# Side-chain swaps in an antibody Fv against NifZ

A tryptophan in a surface loop was the most distinctive residue of this site on NifZ, a nitrogen fixation protein from Clostridium. Around it lay a hydrophobic patch and polar loops bearing several aspartates.

Target sequence: MKFNKNDRVKVIKDITNSYDDVLGETGTIKAISCTDNKNYVYFIDCDNNVGGWSNNQLNIKDGHGISCLEEEIELIK

Starting Fv: VH: QVQLVQSGAEVKKPGASVKVSCKGSGYISKNSIFHWVRQAPGQRLEWIGEILRQFGFTRYNQKFKGRVTLTVDISASTAYMELSSLRSEDTAVYYCARSILLQHSFDIWGQGTLVTVSS VL: DVVMTQSPLSLPVTPGEPASISCRSSQSLLNENGSNYLNWYLQKPGQSPQLLIYGASNRASGVPDRFSGSGSGTDFTLKISRVEAEDVGVYYCMQTKHRPYTFGQGTKVEIK

Backbone model:
């Protein structure tokens, strides 16, 4: 697990094609999931609306949530 | 074997709301996404929205945003769709379907729920 | 929204003969990883849809090998090499590259 909750990250790849036009977007990791093969998926509250997920319990505004693999993101400060 | 079982048919008047349930039987992965799709008589299948089981993340087709609410009860492996301000054109069979997060196919479908809106 | 256009809309077939259904999208469904986000579903009379093909060309579990999918970008084809009586129903293509997800009009396959 390369990243932690509350890490600031930037989207550097969109391998899964889960969202339109997210390359270069920045945001904060709000949740982490592990698949059956121990691959990690990171749920990110983007700084901008990107047509993504919404979740009031995690304080993700409408359209700011995305999911990324570890290789799709990198840390920022 | 995983199955999705939906609640029974509903008859509603215009202006009312309906809440359809979709219960997963068997193992439902935490990374499952419940989708809702409707089919009005003689019309295309129409995607309504999706909800991620694990965290309740939602996306809605803009056409229905403001009238539809998707929820999930994780402990019961049950997804719900509530559609408000019903109109006669909302008469349709409503399906739930499942995909796995980051996968792009609906591999399991519920049996459908007929919702009839008539005065 | 991405418009999905199927042809033909009605396809009467003789059992044992091949069938072919076309699906065209108004935008490319090809991802930079080489995958096409195009699925095919069959809705048999009185049933819910069932997945046949995902990723344009991959058969879902339990789907007979007489079903095959092909195509890329905006043009896709579903073929049934020898139609059987159990293959009747309405076939739909669906795209999942762009939200909202959208379906074609459907192609009704029936025995003549």
């Amino acid at each position: 697990m390369k990243f932690n909750k509350n890490d600031r990250v930037k989207v550097i790849k969109d391998i899964t094609n889960s969202y339109d036009d997210v390359l270069g977007e920045t945001g904060t990791i709000k949740a982490i999931s592990c698949t059956d093969n121990k691959n990690y998926v990171y749920f990110i509250d983007c700084d901008n609306n990107v047509g993504g997920w919404s979740n009031n319990q995690l304080n993700i505004k409408d359209g700011h949530g995305i999911s990324c693999l570890e290789e799709e993101i990198e840390l920022i400060k | 074997q995983v199955q999705l079982v939906q609640s029974g048919a509903e008859v509603k008047k215009p202006g009312a709301s309906v809440k359809v349930s979709c219960k997963g039987s068997g193992y439902i992965s935490k990374n499952s996404i419940f989708h809702w799709v409707r089919q009005a008589p003689g019309q295309r299948l129409e995607w309504i929205g999706e909800i991620l089981r694990q965290f309740g993340f939602t996306r809605y087709n803009q056409k229905f945003k403001g009238r539809v609410t998707l929820t999930v009860d994780i402990s019961a492996s049950t997804a719900y769709m509530e559609l408000s301000s019903l109109r006669s054109e909302d008469t349709a069979v409503y399906y739930c379907a499942r995909s796995i997060l980051l996968q792009h196919s609906f591999d399991i479908w519920g049996q459908g729920t007929l919702v009839t809106v008539s005065s | 929204d991405v418009v999905m256009t199927q042809s033909p809309l009605s396809l009467p077939v003789t059992p044992g003969e091949p069938a072919s259904i076309s699906c065209r999208s108004s935008q490319s469904l090809l991802n930079e990883n080489g995958s096409n986000y195009l699925n095919w579903y069959l809705q048999k009379p009185g049933q819910s849809p069932q997945l046949l093909i995902y990723g344009a060309s991959n058969r879902a579990s339990g789907v007979p090998d007489r079903f095959s999918g092909s195509g890329s970008g905006t043009d896709f084809t579903l073929k049934i090499s020898r139609v059987e009586a159990e293959d009747v129903g309405v076939y739909y293509c669906m795209q999942t590259k762009h939200r909202p997800y959208t379906f074609g009009q459907g192609t009704k396959v029936e025995i003549k």

All structures and binding changes described here were computed, not measured. Numbering is sequential along each chain, and antibody residues are marked VH or VL.

In the starting model, VH covered the target's W53 and F43, while VL met the target loop around N17. Each candidate was made from the baseline, the best design up to that point, and compared with it.

## VH F55T

Swapping VH F55 in CDR-H2 for threonine was predicted to weaken binding greatly. The phenylalanine had rested against target A31, F43 and L58, with its backbone hydrogen-bonded to target N55. The candidate could not be placed reliably, but a small, polar threonine probably could not cover that hydrophobic surface.

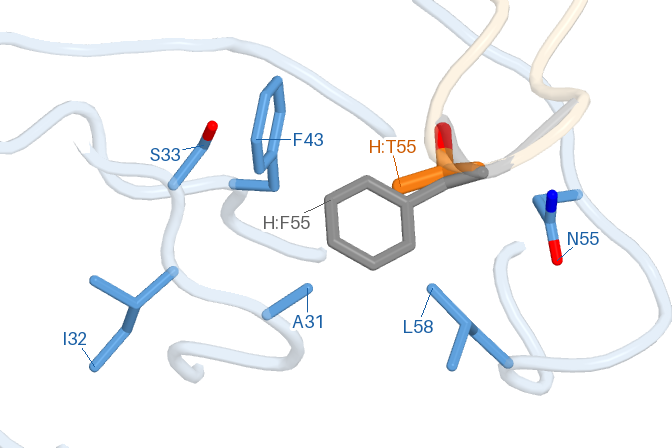
VH F55T laid onto the baseline pose, with the old side chain gray, the new one orange and target residues, including A31, F43 and L58, blue. Each close-up shows one of several predicted models, with close polar atoms joined by dashes; a bond that most other predictions lack is treated as absent in the text.

## VH F57T

VH F57T, in the same loop, was predicted to destabilize the complex. The ring had touched target F43, W53, N55, L58 and I60. Threonine's contacts were uncertain, though it presumably lacked the breadth to span these aromatic and aliphatic side chains.

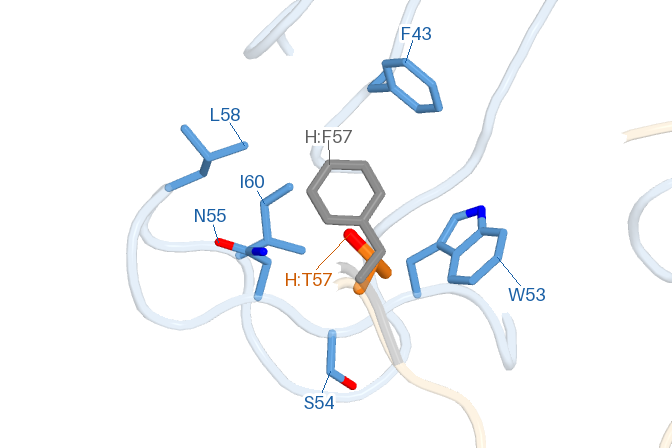
VH F57T laid onto the baseline pose, near target F43, W53, L58 and I60.

## VH L101G

Weaker binding was predicted for VH L101G in CDR-H3. The leucine had packed against V41 and F43 on a target strand. No dependable pose emerged, but glycine would remove that packing and might also loosen the loop.

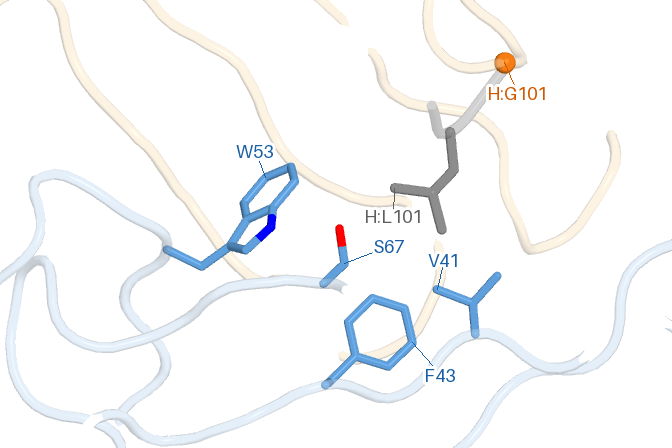
VH L101G laid onto the baseline pose, beside target V41 and F43.

## VH E50R

Arginine in place of VH E50 was predicted to destabilize the complex. This CDR-H2 glutamate had lain against target W53. The swap reversed the charge and added length, and without a trustworthy structure the two effects could not be separated.

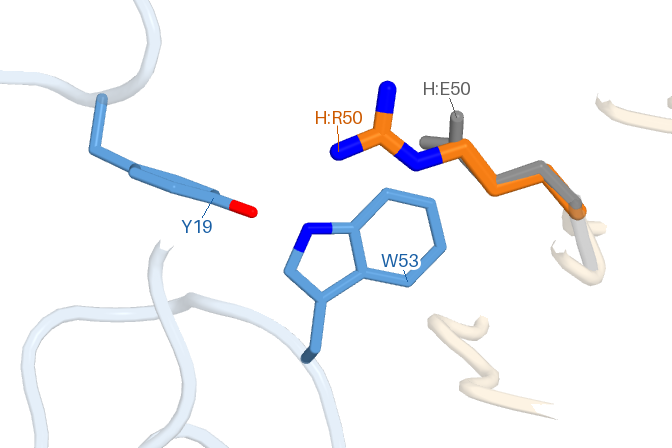
VH E50R with target Y19 and W53.

## VH L101V

The VH L101V candidate was predicted to weaken binding. Its placement was uncertain, but valine is hydrophobic like leucine and has less reach. Taken with the glycine result, this suggested that the side chain had to extend far enough to meet target V41 and F43.

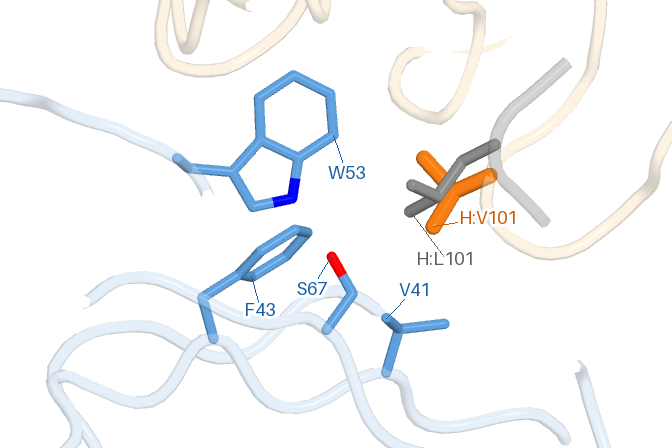
VH L101V with target V41, F43, W53 and S67.

## VH L52G and VH R59Y

Together, the CDR-H2 swaps VH L52G and VH R59Y were predicted to destabilize the complex. VH L52 had contacted target F43 and W53, and VH R59 had lain along target Y19, G52 and W53. Disturbed packing around the tryptophan was a plausible cause, but the pose was unresolved and neither swap was tested alone.

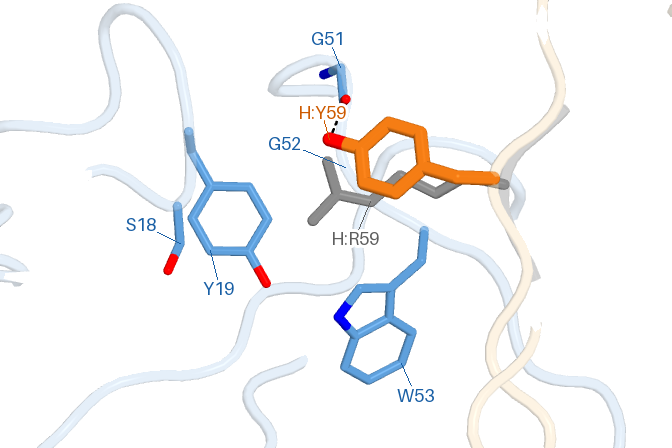
VH R59Y with target Y19, G52 and W53.

## VH E50I

VH E50I was predicted to weaken binding. A hydrophobic residue might seem a natural neighbour for target W53, yet isoleucine gave no convincing pose. Since arginine had also fared worse, glutamate's shape or charge may have mattered in ways its packing contact did not reveal. The starting Fv remained the baseline.

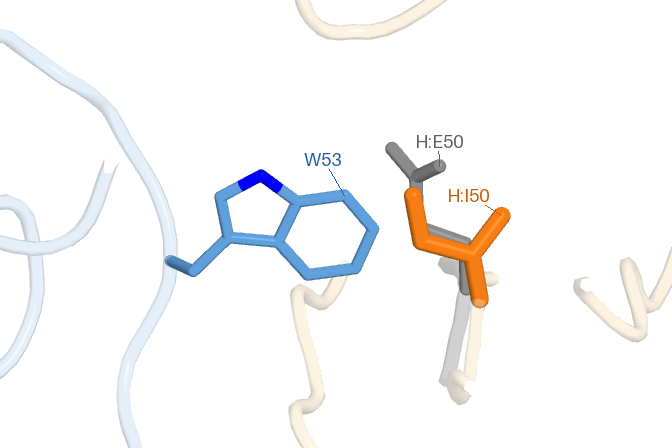
VH E50I beside target W53.

## VL K97R

In CDR-L3, VL K97R was predicted to strengthen binding. Lysine had hydrogen-bonded to target N17. Arginine kept that bond, added another through its backbone and formed a salt bridge with target D20, probably helped by its longer reach and broad guanidinium group.

Nearby, new hydrogen bonds joined VL N31 to target D14, the VL T96 backbone to target N17, and VL H98 to target D20, while VL Y37 lost its bond to the target T16 backbone. This candidate became the baseline.

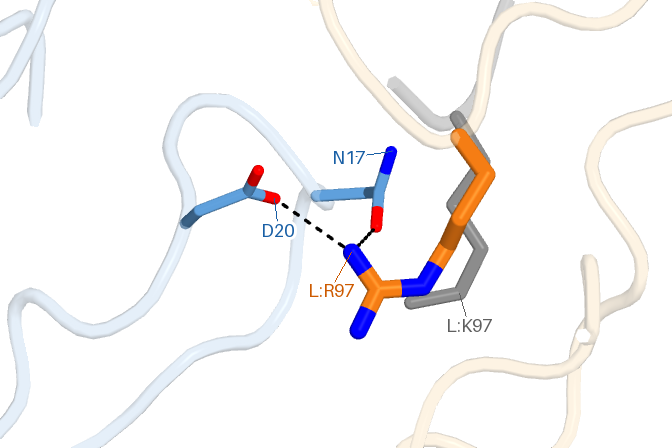
VL K97R with target N17 and D20.

## VL N31E and VL Y37L

Pairing VL N31E with VL Y37L in CDR-L1 was predicted to destabilize the complex. VL N31 had hydrogen-bonded to target D14 and N17, whereas glutamate kept only the packing against N17. Leucine lost the tyrosine's contact with that same residue. VH R59 also left target Y19, and hydrogen bonds from VH H104 and VL T96 to this target loop disappeared.

Repulsion between the new glutamate and target D14 may have contributed, although the pair did not isolate it. Neither swap was kept.

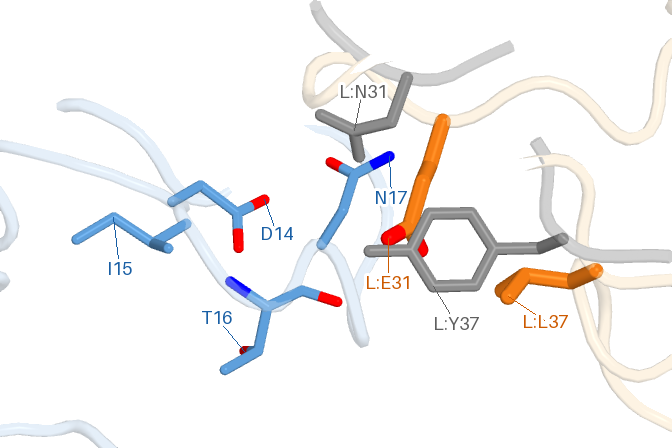
VL N31E and VL Y37L with target D14, I15, T16 and N17.

## VH K30P

VH K30P in CDR-H1 left predicted binding essentially unchanged. In the baseline model, the lysine had hydrogen-bonded to the backbone of target C34, while proline made no lasting contact. That bond apparently contributed little, and the baseline stood.

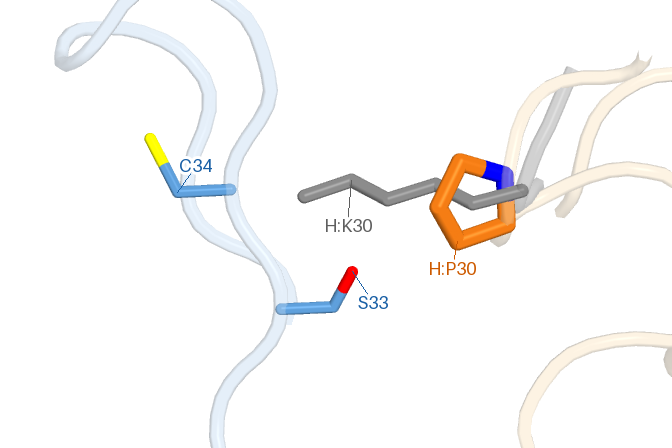
VH K30P with target S33 and C34.

## VL N31H

Histidine in place of VL N31 was predicted to stabilize the complex. It kept the hydrogen bond to target D14, gave up the one to target N17 and packed against both residues. Elsewhere, VH L101 lost contact with target V41 in this model. The imidazole ring probably helped by offering more surface while still bonding to the aspartate. The swap joined VL K97R in the baseline.

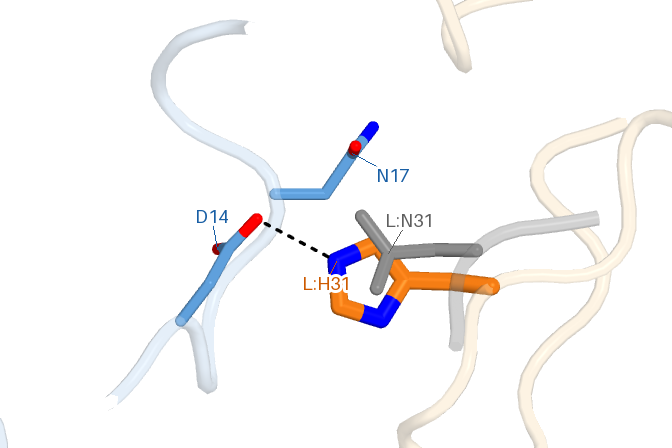
VL N31H with target D14 and N17.

## VH Q54E and VH S105E

Stronger binding was predicted when VH Q54E in CDR-H2 was combined with VH S105E in CDR-H3. Their own contacts did not explain it: VH position 54 hydrogen-bonded to target S33 before and after, and VH position 105 had no persistent target contact in either model.

The gains appeared in CDR-H1, where VH Y27 bonded to target D36, VH K30 bonded to the target C34 backbone, and VH N31 packed against target T35. VH L52 lost contact with target W53. An indirect adjustment of the loops was possible, but neither swap could be credited alone. Both were carried forward.

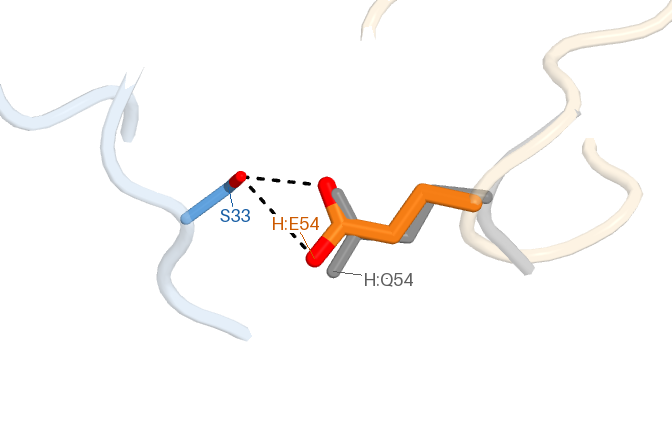
VH Q54E beside target S33.

## VH S29L and VH R59N

The candidate carrying VH S29L and VH R59N was predicted to bind about as well as the baseline. Leucine lost the serine's hydrogen bond to target D36. Asparagine kept the arginine's bond to the target G51 backbone and its packing on target W53, but no longer touched target Y19 or G52.

VH Y27 and VH N31 also lost hydrogen bonds. New packing by VH K30 on target T35, VL R97 on target N17 and VL R99 on target Y19 may have compensated. The pair was not adopted.

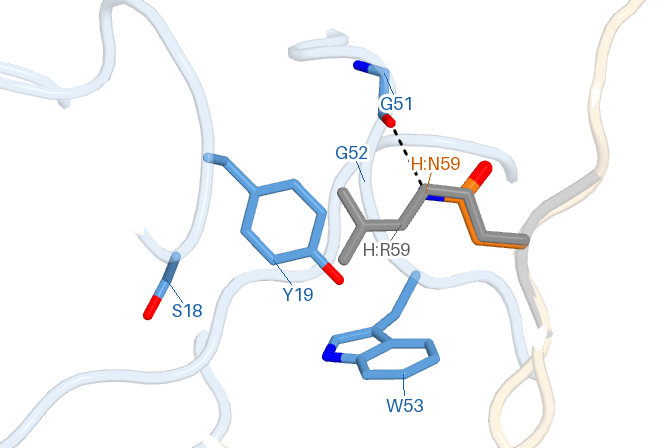
VH R59N with target Y19, G51, G52 and W53.

## VH E54T

VH E54T made no appreciable difference to predicted stability. Threonine lost the hydrogen bond to target S33, and other contacts shifted: VH L52 and VH L101 met target W53, for example, while VH E50 left it. Glutamate at VH position 54 thus seemed dispensable in this background, though it stayed in the baseline.

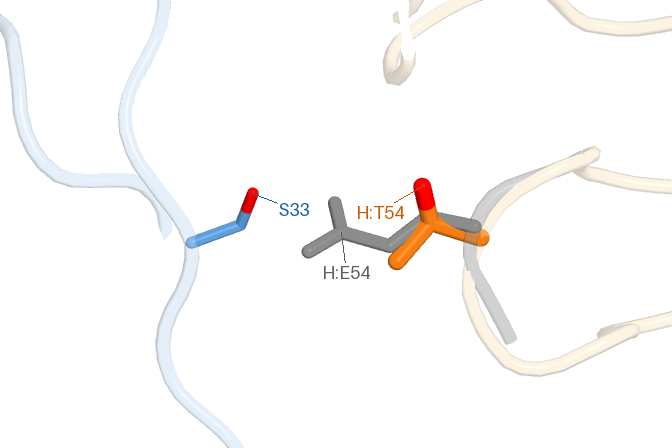
VH E54T beside target S33.

## VH T58V and VL Y37L

Combining VH T58V in CDR-H2 with VL Y37L was predicted neither to strengthen nor to weaken binding. Valine preserved the backbone-to-backbone hydrogen bond with target S54 and added packing there, while leucine retained the tyrosine's contact with target N17. VH F55 gained contact with target I32, but VH Y27, VH N31 and VL T96 lost hydrogen bonds.

Tolerance of VL Y37L here hinted that VL N31E had caused the earlier loss, although the partner swap and background differed. The baseline was retained.

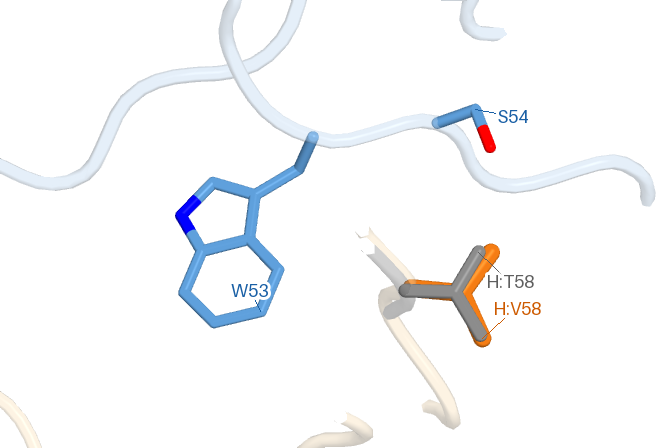
VH T58V with target W53 and S54.

## The design with VL K97R, VL N31H, VH Q54E and VH S105E

The best design carried these four swaps. Its interface was modelled with confidence, and it was predicted to bind far more strongly than the starting Fv.

Final Fv: VH: QVQLVQSGAEVKKPGASVKVSCKGSGYISKNSIFHWVRQAPGQRLEWIGEILREFGFTRYNQKFKGRVTLTVDISASTAYMELSSLRSEDTAVYYCARSILLQHEFDIWGQGTLVTVSS VL: DVVMTQSPLSLPVTPGEPASISCRSSQSLLHENGSNYLNWYLQKPGQSPQLLIYGASNRASGVPDRFSGSGSGTDFTLKISRVEAEDVGVYYCMQTRHRPYTFGQGTKVEIK

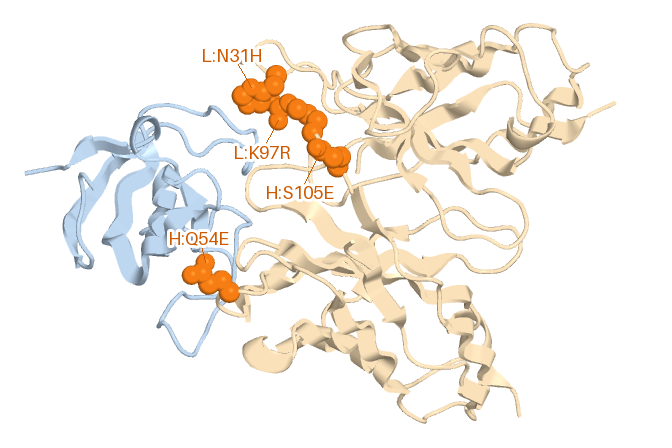
The whole final complex, with the target pale blue, the Fv pale orange and the side chains that differ from the start as orange spheres.

## What the predictions favoured

Over the target's hydrophobic patch around F43 and W53, the predictions favoured large nonpolar side chains: phenylalanine at VH 55 and VH 57, and leucine at VH 101. Beside target W53, glutamate at VH 50 was preferred to arginine or isoleucine.

Along the target loop from D14 to D20, they favoured hydrogen-bond donors suited to the aspartates and N17, namely arginine at VL 97 and histidine at VL 31. Glutamates at VH 54 and VH 105 helped as a pair for unclear reasons, while individual hydrogen bonds to the target stretch from S33 to D36 appeared expendable.

The changes to avoid were smaller side chains over the hydrophobic patch, above all at VH 55, and, less certainly, a negative charge at VL 31 facing target D14.